# Designing a minibinder for HypA

The target is hydrogenase maturation factor HypA from Legionella pneumophila.

Target sequence: MHELWLCKRIVEIIKQQATGNKCRKVKKIVLEIGQLVAVDKHALNFSFKVITQGTIAQNAELSIVEIPGEAICNSCQQIVPMKQYYDECLVCGNHSLTLTKGEELKVKSMVVE

Starting binder: DLTFSLLVTKKEVTLEITRRDEDSGEETTTTYVFPLDEEEAGKSKFEILMRGMKAIIEALNNQ

This is the structural model for those sequences.
């Protein structure tokens, strides 16, 4: 098997929640992707096309929003940008950072009409 | 109108479904949290996100 239990649960919930609603199309999908997530945008667009082809989502507008990397420096406690793993704190030069933003992988919204 | 959101973490996935009443504009949001088992938690977050999104689309498509 190979199908995730998560997917079965999602399908069951949507069947229950769609009672009395007729969905005609997916209008727009917004993805939030952290700057430190190594996702190839071409691979993402290809995967999106594959999963939406022949469905009510085939013509959905896809928007991808990048979330900038941000960390707390463990040495000086300042909040600093972090664009790559192993970046140094721009305030004190220490390399020990705790990432707080930039690892998101989220469907922010999928709008269905 | 229906709006879905899907958030993937190391340990769980959160699905939110927001229904908006066309006449009043009132919105109701229902939240579902799915713990990941060991097999699921071992997969990349990207794979989980794409499979979750696919499941939403397939369920809607088969209405």
């Amino acid at each position: 098997m190979h199908e995730l239990w998560l997917c079965k649960r999602i399908v069951e919930i949507i069947k229950q929640q769609a009672t009395g609603n007729k969905c005609r199309k997916v209008k727009k999908i917004v993805l939030e992707i952290g700057q430190l997530v190594a996702v190839d945008k071409h691979a993402l667009n290809f995967s999106f096309k594959v999963i939406t082809q022949g469905t009510i989502a085939q013509n959905a507008e896809l928007s991808i929003v990048e979330i900038p990397g941000e960390a707390i420096c463990n040495s000086c406690q300042q909040i600093v940008p972090m664009k790559q793993y192993y970046d140094e704190c721009l305030v004190c030069g220490n390399h020990s950072l705790t990432l707080t933003k930039g690892e998101e992988l989220k469907v922010k919204s999928m709008v269905v009409e | 109108d229906l709006t879905f959101s899907l958030l993937v973490t190391k340990k769980e996935v959160t699905l939110e479904i927001t229904r908006r009443d066309e006449d009043s504009g009132e919105e109701t949001t229902t939240t579902y949290v799915f713990p990941l088992d060991e097999e699921e938690a071992g997969k990349s977050k990207f794979e989980i996100l794409m499979r979750g999104m696919k499941a939403i689309i397939e369920a809607l498509n088969n209405q």

All structures here are computed models, and all binding outcomes are predictions drawn from them, not measurements.

## Candidate 1

The binder changes F to V at position 4, K to R at 45 and L to F at 49. Originally, F4 contacts target I14, M110 and V112, K45 grazes E103 and L105, and L49 lies against L105 through V107. Where does predicted binding stand relative to the start?

Result: Ahead. This candidate becomes the template, the base for further substitutions. F49 additionally reaches target L31 and I33, R45 hydrogen-bonds to the E103 backbone, and V4 keeps the backbone bond to M110. Fuller hydrophobic packing and the new bond may both help.

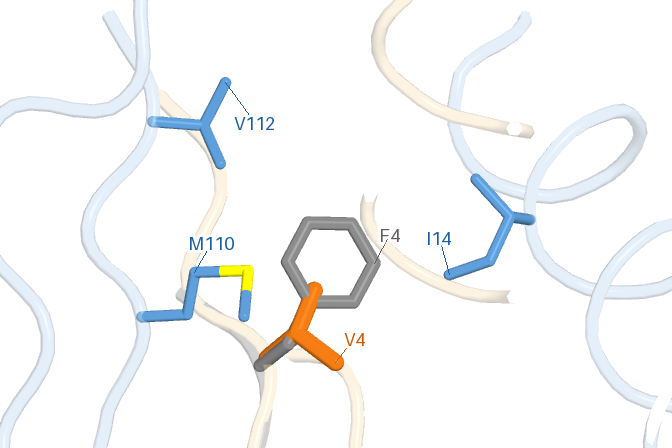
F to V at binder position 4, old side chain gray and new orange, with target I14, M110 and V112 in blue. Dashes in these pictures mark polar contacts in a single prediction; some don't hold up in repeat predictions, and the text doesn't count them.

## Candidate 2

The substitutions are L to M at position 2, I to V at 48 and A to I at 55. Binder L2 pairs with the backbone of target V112, I48 skims L4 and L6, and A55 meets C7 and I10. Is the binder predicted to attach better?

Result: No, less well, so the template stays. M2 adds target Q17, V48 has no lasting contact, and I55 finds no new partners. The bulkier isoleucine may crowd the target helix.

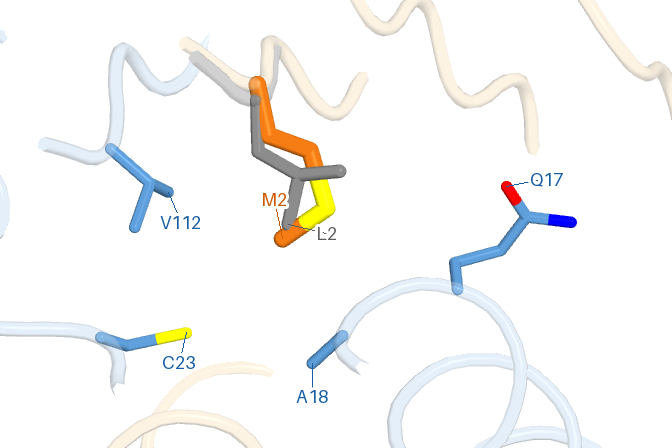
L to M at binder position 2, with target Q17 and V112.

## Candidate 3

This candidate changes R to T at position 19, F to Y at 49 and R to Y at 51. Binder R19 touches target Q17, F49 occupies the patch around L31, I33 and V107, and R51 contacts L4 and hydrogen-bonds to the H2 backbone. Does this weaken or strengthen the modelled association?

Result: It weakens it. T19 only grazes target Q17, Y51 loses the H2 bond, and Y49 exchanges L31 for a bond to the K106 backbone. A hydroxyl may suit this greasy patch poorly.

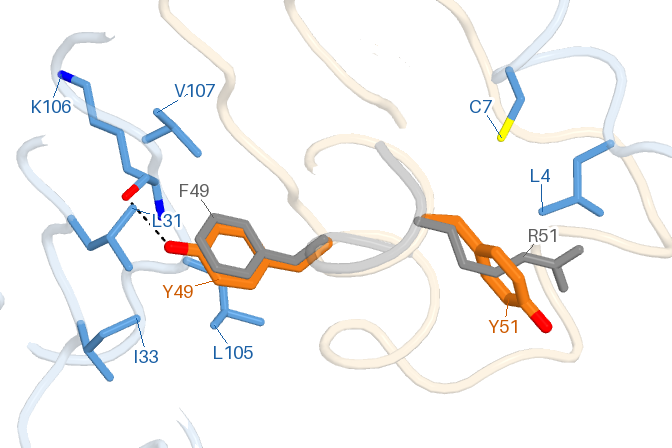
F to Y at binder position 49 and R to Y at 51, with target L4, L31 and K106.

## Candidate 4

The binder changes E to D at position 40, F to L at 49 and R to I at 51. Its E40 hydrogen-bonds to the target backbone at W5 and L6, R51 does so at H2, and F49 reaches L31 and I33. Would it be expected to hold on more firmly?

Result: No, far less firmly. D40 and I51 lose those bonds, and L49 retains only target L105 through V107. Aspartate, one carbon shorter than glutamate, probably cannot reach the backbone at the start of the target helix.

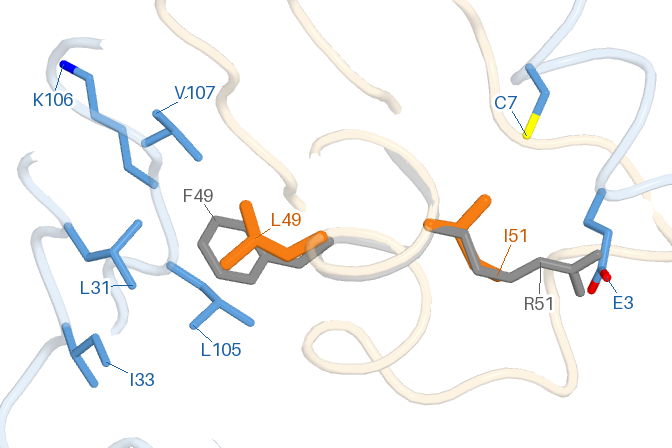
F to L at binder position 49 and R to I at 51, with target E3, L31 and I33.

## Candidate 5

The substitutions are Y to N at position 32, E to F at 40 and I to L at 56. Binder Y32 contacts target I13 and hydrogen-bonds to Q17, E40 bonds to W5 and L6, and I56 touches I10 and M110. Which word fits predicted binding, stronger or weaker?

Result: Weaker. N32 keeps target I13, F40 rests on L4 and L6, and L56 adds I14, but the hydrogen bonds disappear. Added packing seems not to replace them.

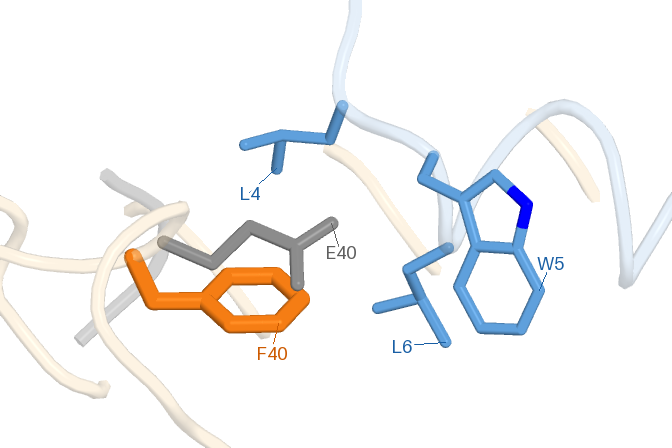
E to F at binder position 40, with target L4, W5 and L6.

## Candidate 6

This candidate changes T to W at position 3, F to Y at 34 and R to F at 45. Binder T3 touches target S109, F34 meets L6, R9 and I13, and R45 bonds to the E103 backbone. Where does predicted binding stand against the template?

Result: Far behind. W3 spreads over target K108 through M110 and Y34 bonds to R9, while F45 loses the E103 bond. The binder's first strand now pairs with target V111 and S109 instead of V112 and M110, a slip that may outweigh the gains.

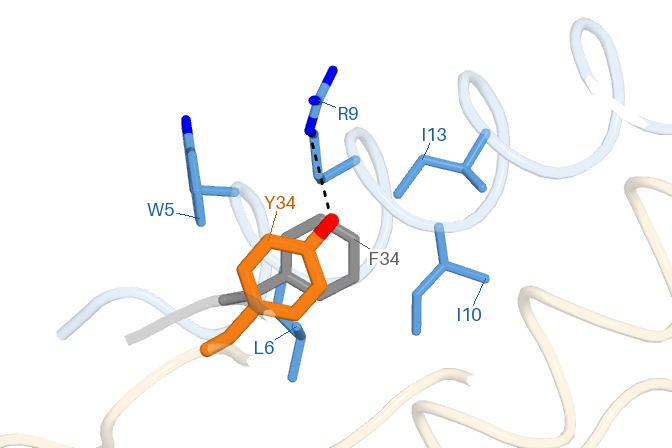
F to Y at binder position 34, with target W5, L6, R9 and I13.

## Candidate 7

The binder changes E to W at position 40, F to N at 49 and M to F at 53. Its E40 bonds to target W5 and L6, F49 fills the L31 patch, and M53 touches I51 and V107. Does it attach better in the model?

Result: No, much less well. F53 gains target I29, F48 and T52, but W40 loses the backbone bonds, N49 holds only L105, and the strand pairing shifts. Losing polar and hydrophobic anchors together is a plausible cause.

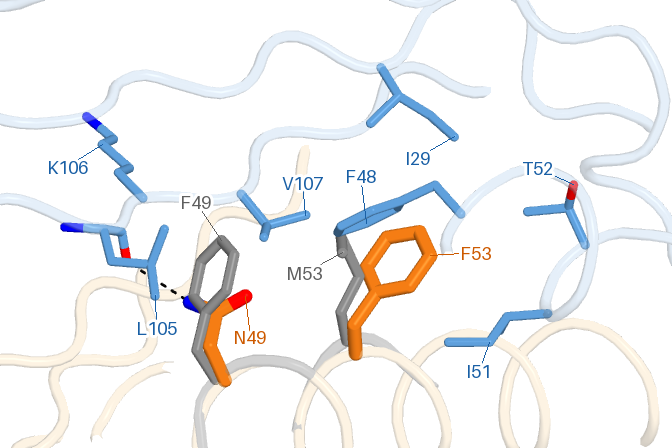
M to F at binder position 53 and F to N at 49, with target F48, I51 and L105.

## Candidate 8

The substitutions are T to V at position 3, K to Y at 43 and G to A at 52. Binder T3 contacts target S109, K43 contacts L4, and G52 brushes C7 and I10. Do they weaken or strengthen the predicted association?

Result: They strengthen it, and all three enter the template. V3 and Y43 keep the same partners and A52 makes only glancing contact, so the contacts explain little. Alanine may steady the binder's helix better than flexible glycine.

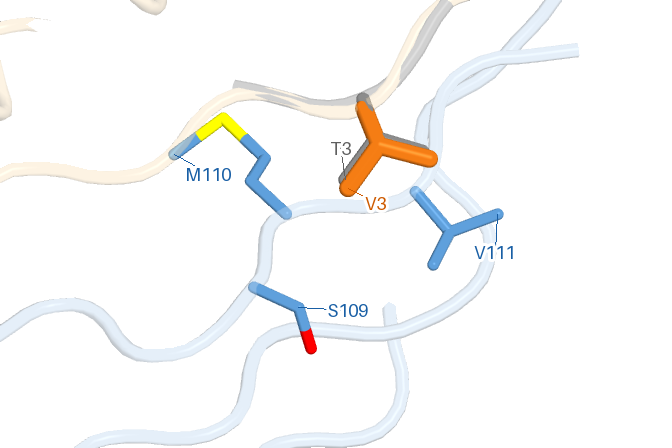
T to V at binder position 3, with target S109, M110 and V111.

## Candidate 9

This candidate changes V to I at position 4, R to V at 19 and Y to F at 32. Binder V4 pairs with the backbone of target M110, while R19 and Y32 hydrogen-bond to Q17. Would the modelled binder hold on more firmly?

Result: No, about as firmly, and the template stays. I4 keeps the pairing and F32 lies against target I13. Both Q17 bonds vanish, suggesting they are dispensable.

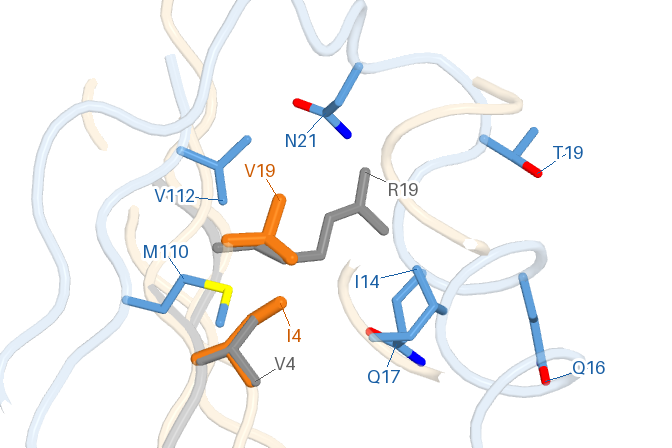
V to I at binder position 4 and R to V at 19, with target Q17 and M110.

## Candidate 10

The binder changes Y to F at position 32, F to I at 34 and D to T at 37. Its Y32 contacts target I13 and Q17, F34 meets R9, I10 and I13, and D37 skims W5. Is predicted binding stronger or weaker?

Result: Stronger, making this the template. F32 rests on target I13 and Q17, I34 on L6, R9 and I13, and T37 makes no lasting contact. The nonpolar pair may fit the helix better, though no substitution is tested alone.

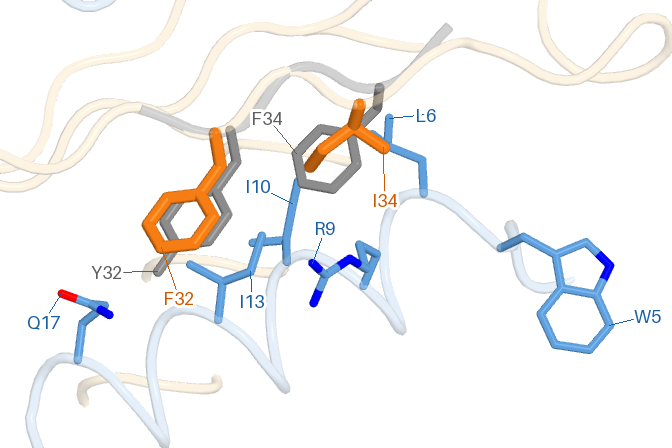
F to I at binder position 34 and Y to F at 32, with target L6, R9, I13 and Q17.

## Candidate 11

The substitutions are V to G at position 4, F to E at 49 and M to W at 53. Binder V4 contacts target I14 and M110, F49 fills the L31 patch, and M53 meets I51 and V107. Where does computed binding stand against the template?

Result: Far behind. The binder cannot be placed reliably, so its contacts are unknown. A floppier strand, a buried charge and an oversized ring could each contribute.

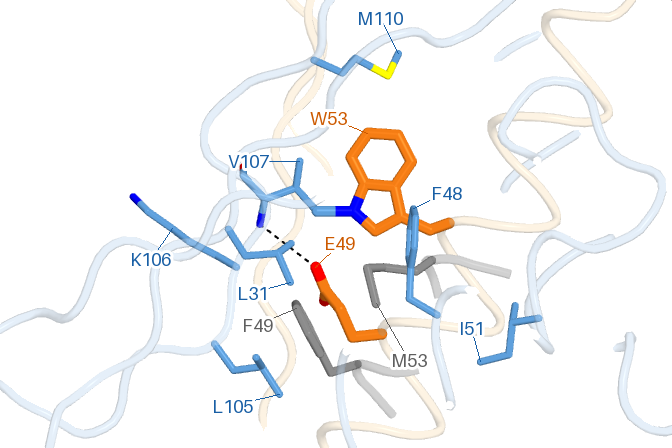
F to E at binder position 49 and M to W at 53, with target L31, I51 and V107.

## Candidate 12

This candidate changes R to I at position 19, F to M at 46 and N to Q at 62. Binder R19 bonds to target Q17, F46 touches V39 and L44, and N62 has no regular partner. Is it predicted to attach better?

Result: No, about as before, so the template stays. I19 still touches target Q17, M46 exchanges L44 for L105, and Q62 hydrogen-bonds to K15. These changes may be minor or may cancel.

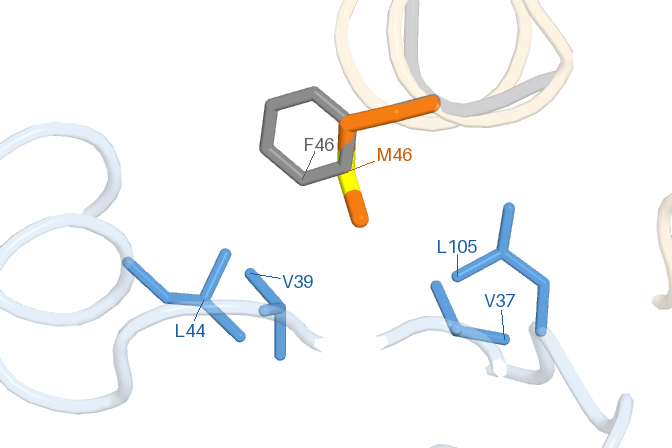
F to M at binder position 46, with target V39, L44 and L105.

## Candidate 13

The binder changes I to V at position 34, I to Q at 57 and L to W at 60. Its I34 touches target L6, R9 and I13, I57 meets I51, T55, A57 and M110, and L60 contacts I14 and V112. Does the modelled association weaken or strengthen?

Result: It weakens greatly. W60 reaches further across the target, but V34 loses target I13 and Q57 keeps only target A57. Polar glutamine probably suits this largely nonpolar site badly, and tryptophan may displace its neighbours.

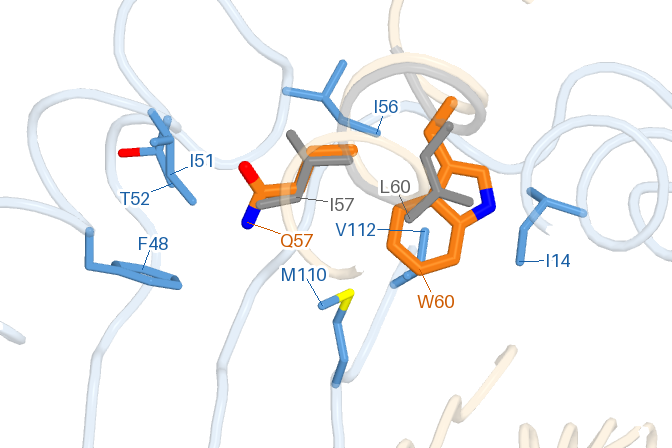
L to W at binder position 60 and I to Q at 57, with target I14, I51 and M110.

## Candidate 14

The substitutions are I to M at position 48, F to S at 49 and I to V at 57. Binder I48 grazes target L4 and L6, F49 fills the L31 patch, and I57 spans I51, T55, A57 and M110. Would the predicted hold be firmer?

Result: No, far less firm. M48 settles against target L4 and L6, but S49 keeps only L105, V57 loses I51 and M110, and strand pairing frays. The smaller side chains likely leave hydrophobic surface uncovered.

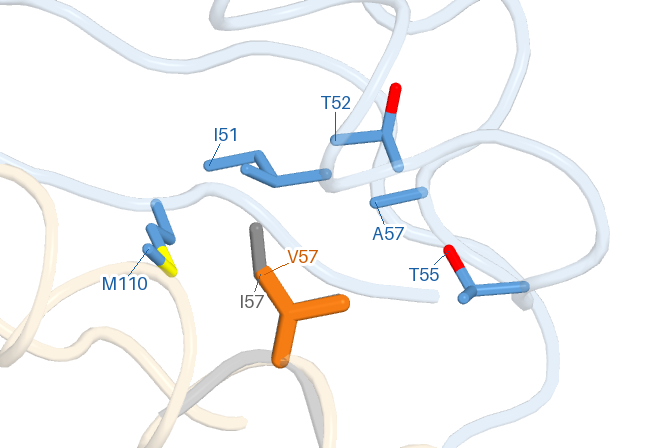
I to V at binder position 57, with target I51, T55, A57 and M110.

## Candidate 15

This candidate changes D to Q at position 1, Y to K at 43 and F to L at 49. Binder D1 brushes target N21, V112 and E113, Y43 touches L4, and F49 fills the L31 patch. Which describes predicted binding, stronger or weaker?

Result: Neither; it is about equal, and the template stays. Q1 meets target V111, K43 keeps L4, and L49 touches only L105 and K106. Binder M53 now reaches target L31 and M110, perhaps compensating for the smaller leucine.

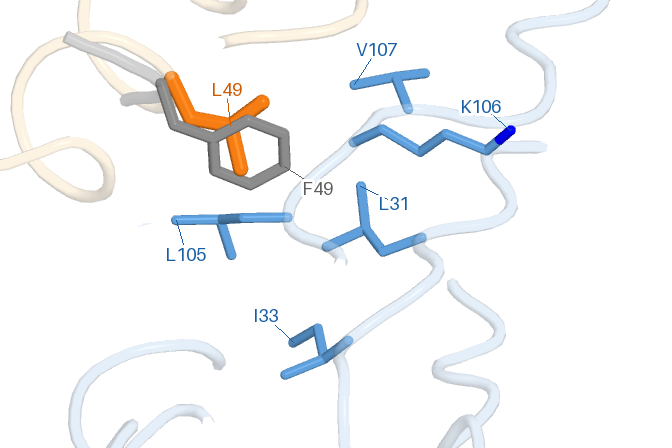
F to L at binder position 49, with target L31, I33 and L105 through V107.

## What HypA wants from a binder

Candidate 10 is best overall, with predicted binding far better than the start. It combines the substitutions of candidates 1, 8 and 10.

Final binder: DLVVSLLVTKKEVTLEITRRDEDSGEETTTTFVIPLTEEEAGYSRFEIFMRAMKAIIEALNNQ

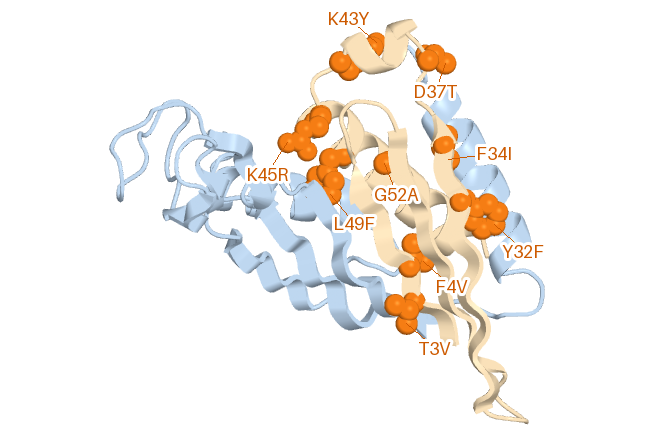
The final complex, with the target pale blue, the binder pale orange and side chains that differ from the start as orange spheres.

Because substitutions come in groups, individual preferences are inferences. The predictions favor a first strand whose positions 2, 4, 6 and 8 pair with the target backbone at V112, M110, V107 and L105. They also favor a hydrophobic face on the binder's second helix: phenylalanine at 49, where leucine is sometimes tolerated, methionine at 53, isoleucine at 57 and leucine at 60.

Along the target's first helix, the models favor nonpolar binder residues F32 and I34. Binder E40, R45 and R51 supply long, charged side chains that hydrogen-bond to the target backbone, while positions 19 and 46 appear more forgiving.

The predictions disfavor polar residues at binder positions 49 and 57, replacement of E40 or R51, and bulky aromatics at 3, 53 and 60, even where these add contacts.